# Substitutions in a minibinder against an AraC-like protein

The target is an AraC-like DNA-binding protein from Actinomycetota, possibly one domain of it. Its site is mostly helical, with aliphatic side chains bordered by charged and aromatic ones.

Target sequence: MTTTPSGRDRLRELLDAVLDEGNRTLGDMAGGAHASPYHFSRMLSRDVGEAPVALRRRVMLERAAWRLRHGATVTDAAWEAGYESVEGFSRAFTRAFGHAPSETGTAGGSVWLAPQ

Starting 94-residue binder: MPKVKIKIKFKDKENIKKNVVKLFEEMKKHGVNSPTLTRLFFKLAEKYPDLIEDILDAIFSILLSWLTKKDAKKVAESLGKLDVVESVEIEIEN

The binder lays helix 2 along target V48, L55, V59 and E62, and helix 3 along target L11, L15, L19 and W66. All structures, and every gain, loss or tie in binding, come from computation rather than measurement. Each trial modifies the baseline, the best design so far, and is compared with it.

## 1. K5A/L40V

K5A/L40V ranks level with the baseline, which is kept. Binder K5, in strand 1, only grazes target R12, so alanine gives up little. In helix 2, the shorter V40 holds target V48 but loses L55, at no evident cost.

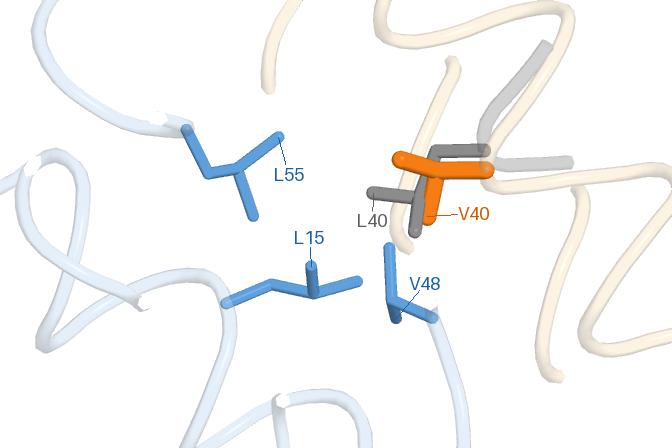
L40V near target L15, V48 and L55, with the old side chain gray, the new one orange and target residues blue. Dashes in these pictures mark polar contacts in a single prediction; the text goes by what most predictions agree on, which may be fewer bonds.

## 2. K47R/I55Y

With K47R/I55Y, predicted affinity is essentially unchanged, and neither substitution is retained. In helix 2, arginine loses the lysine's salt bridge to target D47. In helix 3, tyrosine meets target L11 as isoleucine does. The binder repositions and its L44 also reaches L11, perhaps compensating.

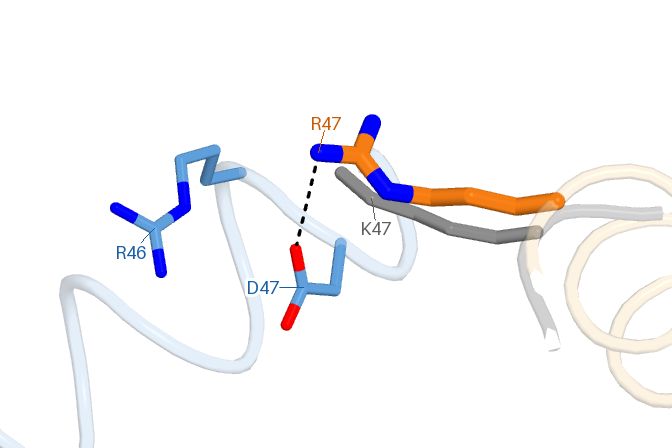
K47R beside target R46 and D47.

## 3. K43E/Y48F

K43E/Y48F scores alongside the baseline and is set aside. Binder E43 loses the lysine's hydrogen bond to the target V48 backbone and its salt bridge to E50. In the following loop, F48 cannot hydrogen-bond to target D47 but gains L11. As the binder moves, its R39 takes over E50 and its L51 meets L11, possibly offsetting the losses.

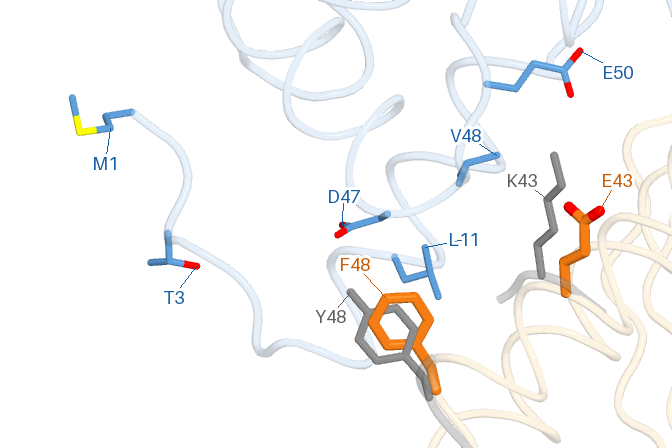
Y48F and K43E near target L11, D47, V48 and E50.

## 4. R39Y

R39Y leaves the modelled interface no better or worse. Binder R39, in helix 2, has no persistent partner, whereas tyrosine lies against target V48 and hydrogen-bonds to its backbone. The binder resettles and its T36 bonds to target R58, yet these additions do not displace the baseline.

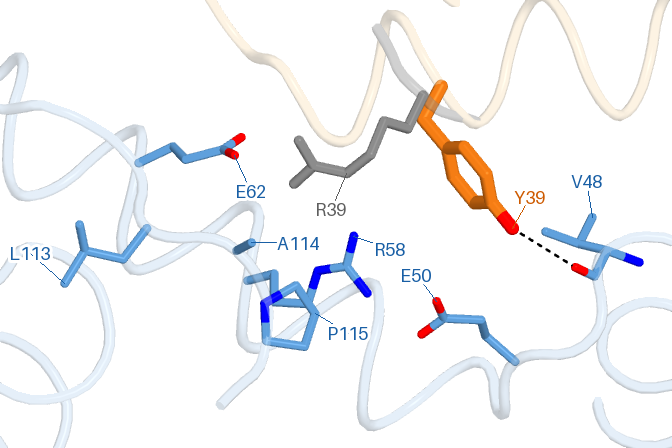
R39Y with target V48, E50, R58 and E62.

## 5. M1A

M1A ties with the baseline and is dropped. The binder's N-terminal methionine rests on target R63, while alanine only brushes R63 and E21. The backbone hydrogen bond from binder G31 to target W66 also goes, so neither contact seems essential here.

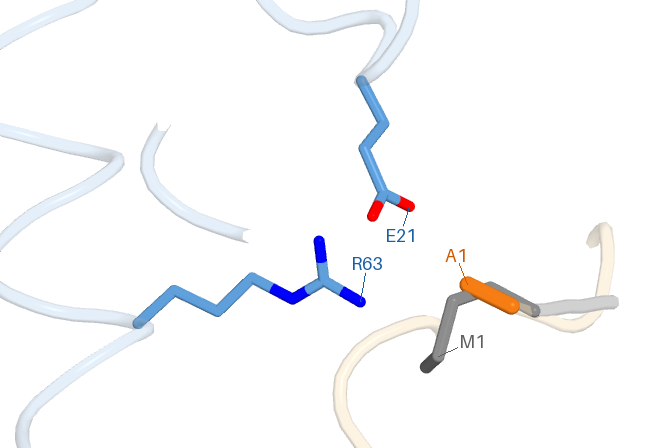
M1A near target E21 and R63.

## 6. K5R

Predicted affinity holds steady with K5R, which is not kept. Arginine brings positive charge close to target R12, normally unfavorable, while binder T36 gains a hydrogen bond to target R58. The effects may cancel, or both may be small.

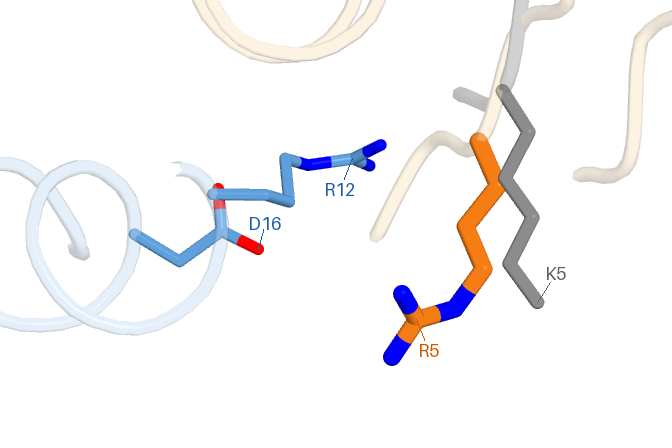
K5R near target R12 and D16.

## 7. R39S/L51M

R39S/L51M ranks with the baseline, which stands. Binder S39, like the arginine, finds no lasting partner. In the loop before helix 3, M51 lies against target R8 and L11, where leucine only skims R8. This extra nonpolar contact brings no evident benefit.

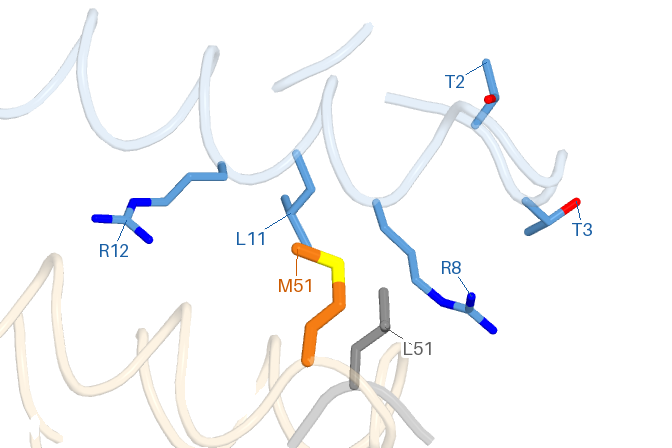
L51M near target R8, L11 and R12.

## 8. V75L

V75L makes no appreciable difference to the ranking and is left behind. Neither side chain at this helix 4 position engages the target, which probably explains the tie.

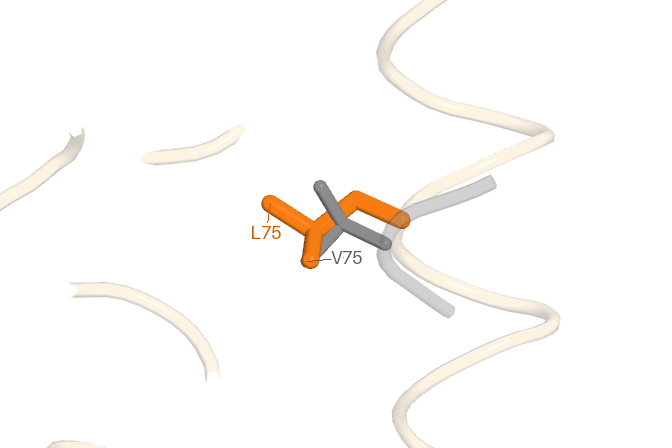
V75L, with no target residue close enough to draw.

## 9. P35W/W66Q

P35W/W66Q scores on a par with the baseline and is not adopted. In helix 2, W35 trades the proline's contact with target E62 for A114 and P115. In helix 3, binder W66 spans target E62, R63 and W66; glutamine instead touches V59, R63 and W112 and hydrogen-bonds to E62 and the V59 backbone. The binder reseats, with its G31 bonding to target W112 rather than W66. One network apparently replaces another.

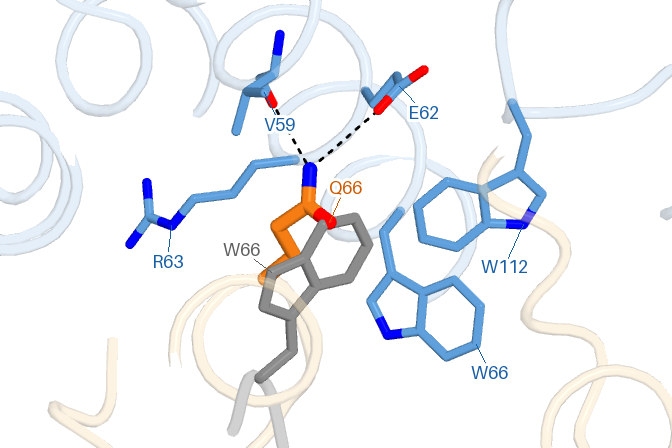
W66Q among target V59, E62, R63, W66 and W112.

## 10. W66D

With W66D the modelled interface deteriorates sharply, so the baseline stays. Aspartate forms a salt bridge to target R63 but gives up target E62 and W66, and the binder moves. The ion pair seems a poor exchange for the indole's broad surface, and nearby E62 may repel the carboxylate.

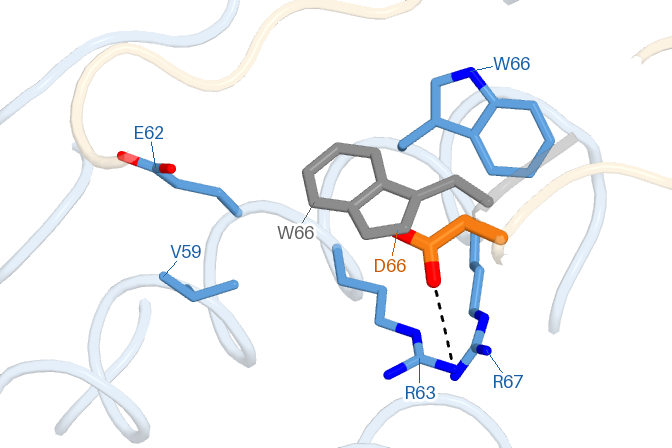
W66D near target E62, R63 and W66.

## 11. K5Q/W66L

K5Q/W66L ranks worse and is discarded. Binder Q5 remains marginal to target R12. Binder L66 keeps target R63, adding a backbone hydrogen bond, but loses E62 and W66, and the binder's G31 bond disappears as it repositions. Position 5 has been tolerant, so leucine is the likelier cause, though it is not isolated. Like aspartate, and unlike tryptophan or glutamine, it fails to engage E62.

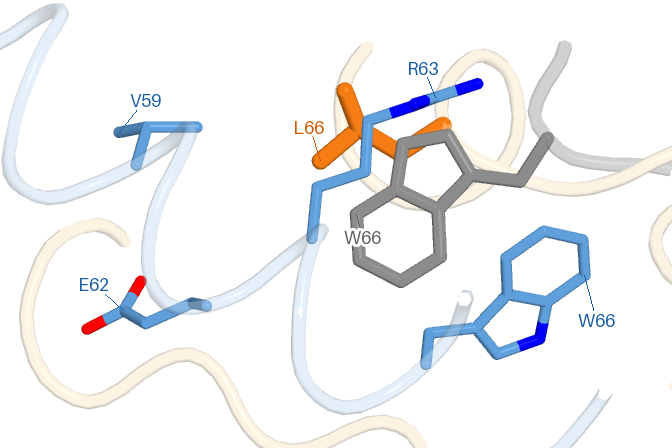
W66L near target E62, R63 and W66.

## 12. D50P

Predicted affinity is about even after D50P, and the baseline remains. Neither residue at this binder loop position makes lasting contact with the target, and the loop apparently accommodates proline's rigidity.

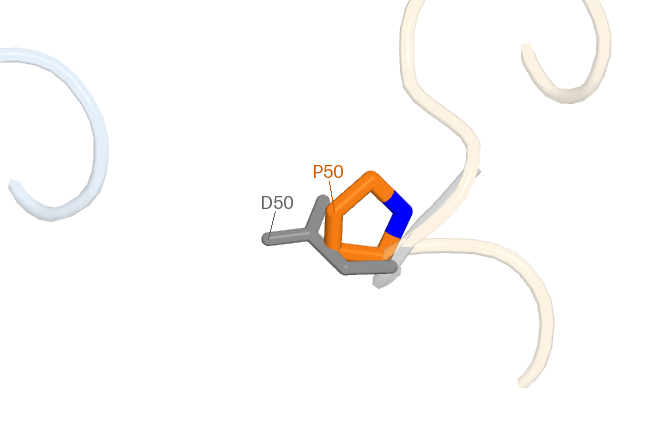
D50P, with the old binder laid onto the new pose and no target residue close enough to draw.

## 13. M1G/L51K

M1G/L51K scores far above the baseline and replaces it. Binder G1 gives up the methionine's contact with target R63, and its backbone hydrogen-bonds to E21. Binder K51 lightly touches target L11, where leucine skims R8. Glycine may let the terminus approach E21 more closely than alanine can, but neither substitution is tested alone, and these small contact changes do not fully explain so large a gain.

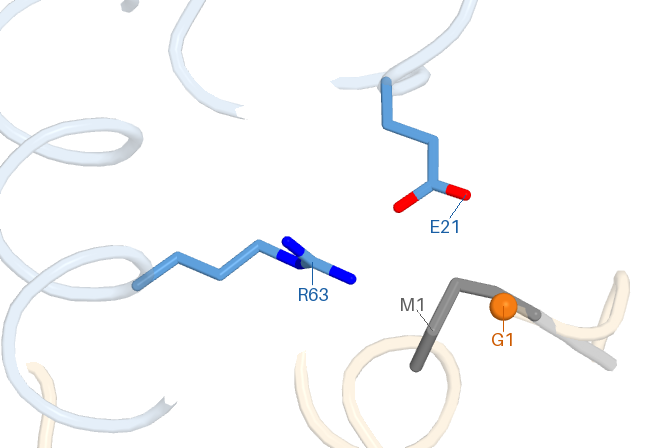
M1G near target E21 and R63.

## 14. L40F

Predicted affinity decreases with L40F, so leucine stays. Phenylalanine keeps target L55 and reaches L15, L44 and E50, but leaves V48, which both leucine and valine touch. The hydrogen bonds from binder G1 to target E21 and binder K47 to the target R46 backbone are lost. The ring probably crowds this spot and unsettles contacts elsewhere.

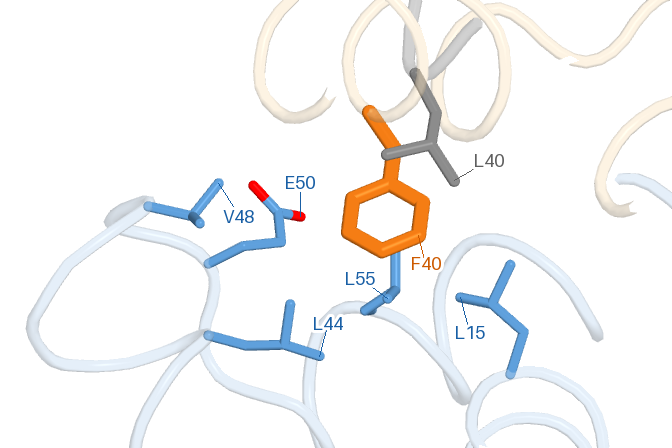
L40F among target L15, L44, V48, E50 and L55.

## 15. A58V/L67Q

A58V/L67Q scores below the baseline and is not retained. In helix 3, V58 adds target L15 to the alanine's contact with R12. Just past that helix, Q67 still touches target W66, but with a polar amide in place of leucine. Binder G31 loses its hydrogen bond to that tryptophan, and binder L40 and L44 lose target L55 and L15, respectively.

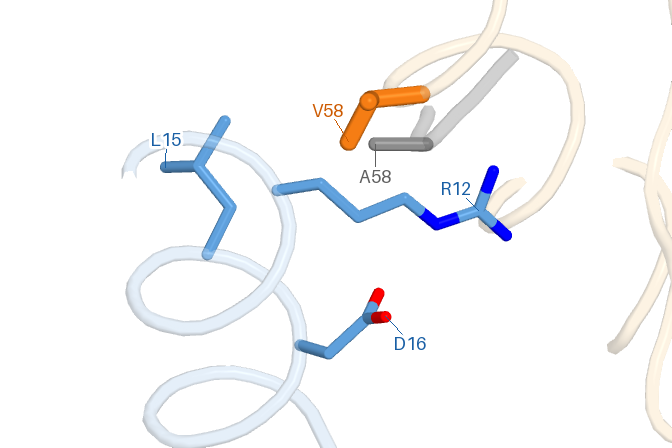
A58V near target R12, L15 and D16.

## 16. A58V

A58V alone ranks level with the baseline, which is kept. Valine again touches target R12 and L15, without the previous losses. That points to L67Q, alone or in combination, as the liability in trial 15, presumably because leucine better suits the indole of target W66.

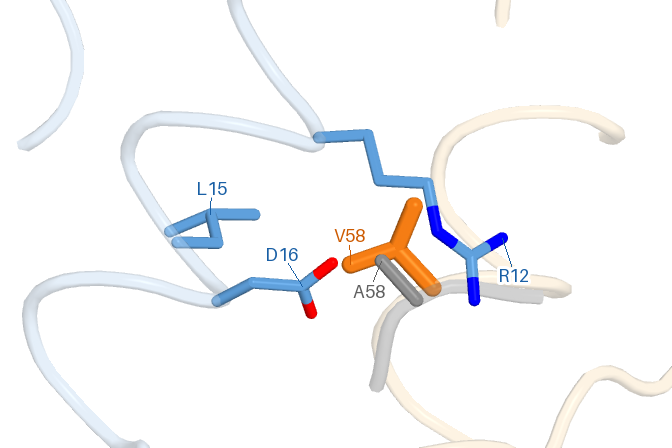
A58V beside target R12, L15 and D16.

## 17. G31A/D54T

The modelled interface holds its ground with G31A/D54T, and neither is carried forward. Binder A31 preserves the loop's hydrogen bond to target W66, which uses the backbone. In helix 3, T54 settles against target R12, where aspartate only brushes R8 and R12. Added packing at target L15, L19 and D47 yields no clear advantage.

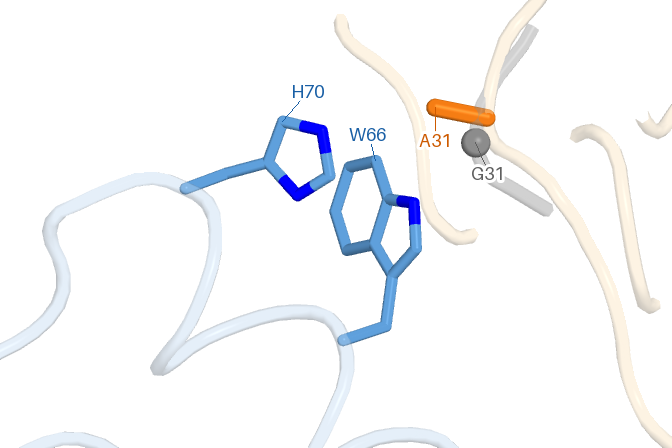
G31A near target W66 and H70.

## 18. I62A

I62A ranks better and becomes the baseline. Alanine, in helix 3, keeps the isoleucine's contact with target L19, while binder L37 gains L19, binder L44 gains D47 and binder I55 gains L15. Less bulk may let the helices seat more closely. Some of these contacts also appear in trial 17 without benefit, so they are at most a partial explanation.

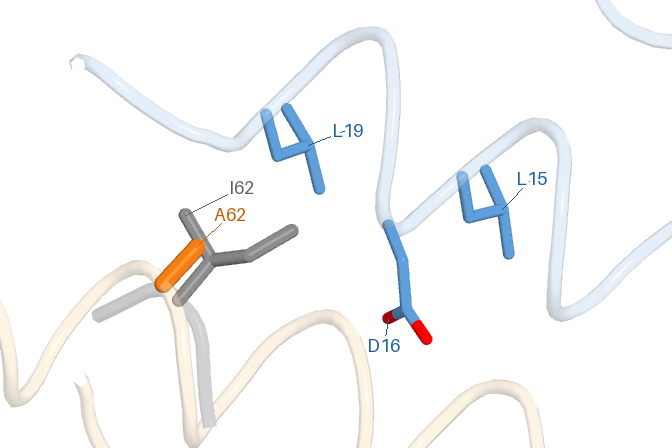
I62A near target L15, D16 and L19.

## What this target wants

The best design carries M1G/L51K/I62A. It ranks far better than the start, and its interface is predicted with confidence.

Final sequence: GPKVKIKIKFKDKENIKKNVVKLFEEMKKHGVNSPTLTRLFFKLAEKYPDKIEDILDAIFSALLSWLTKKDAKKVAESLGKLDVVESVEIEIEN

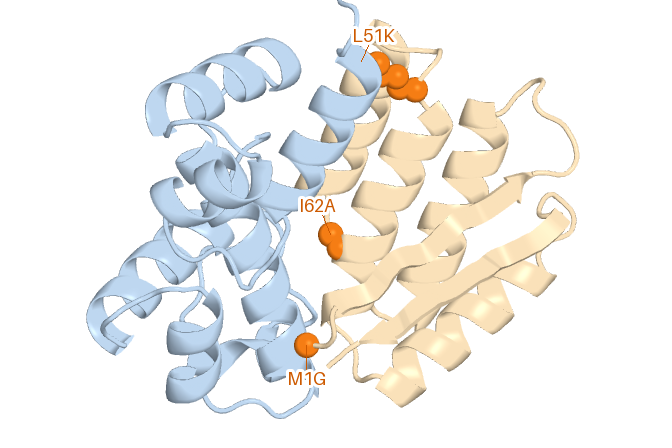
The final complex, target pale blue and binder pale orange, with side chains that differ from the start as orange spheres.

The predictions favor moderately sized nonpolar side chains over the target's aliphatic surface: binder L37 on L19 and V59, L40 on V48 and L55, and L44 and I55 on L11 and L15. Alanine is preferred to isoleucine at binder 62, facing target L19. Around target E62, R63 and W66, they favor the broad contact of binder W66, with nonpolar L67 beside it. Glutamine at 66 holds level in a rearranged interface, but is seen only with P35W.

Polar contacts line the edges. Binder S34 and T36 hydrogen-bond to target E62, G31 to W66, and K43, K47 and Y48 to the R46–V48 stretch, although several of these bonds can be traded away. In the final model, binder K3 pairs with target D20 and binder D50 with target R8. Binder G1, bonded to target E21, and K51, lying against R8 and L11, are favored as a pair.

The predictions argue against phenylalanine at binder 40, aspartate and probably leucine at 66, and probably glutamine at 67. The substitutions tried at 5, 39, 50 and 75 offer no advantage, and added contacts often leave predicted affinity where it is.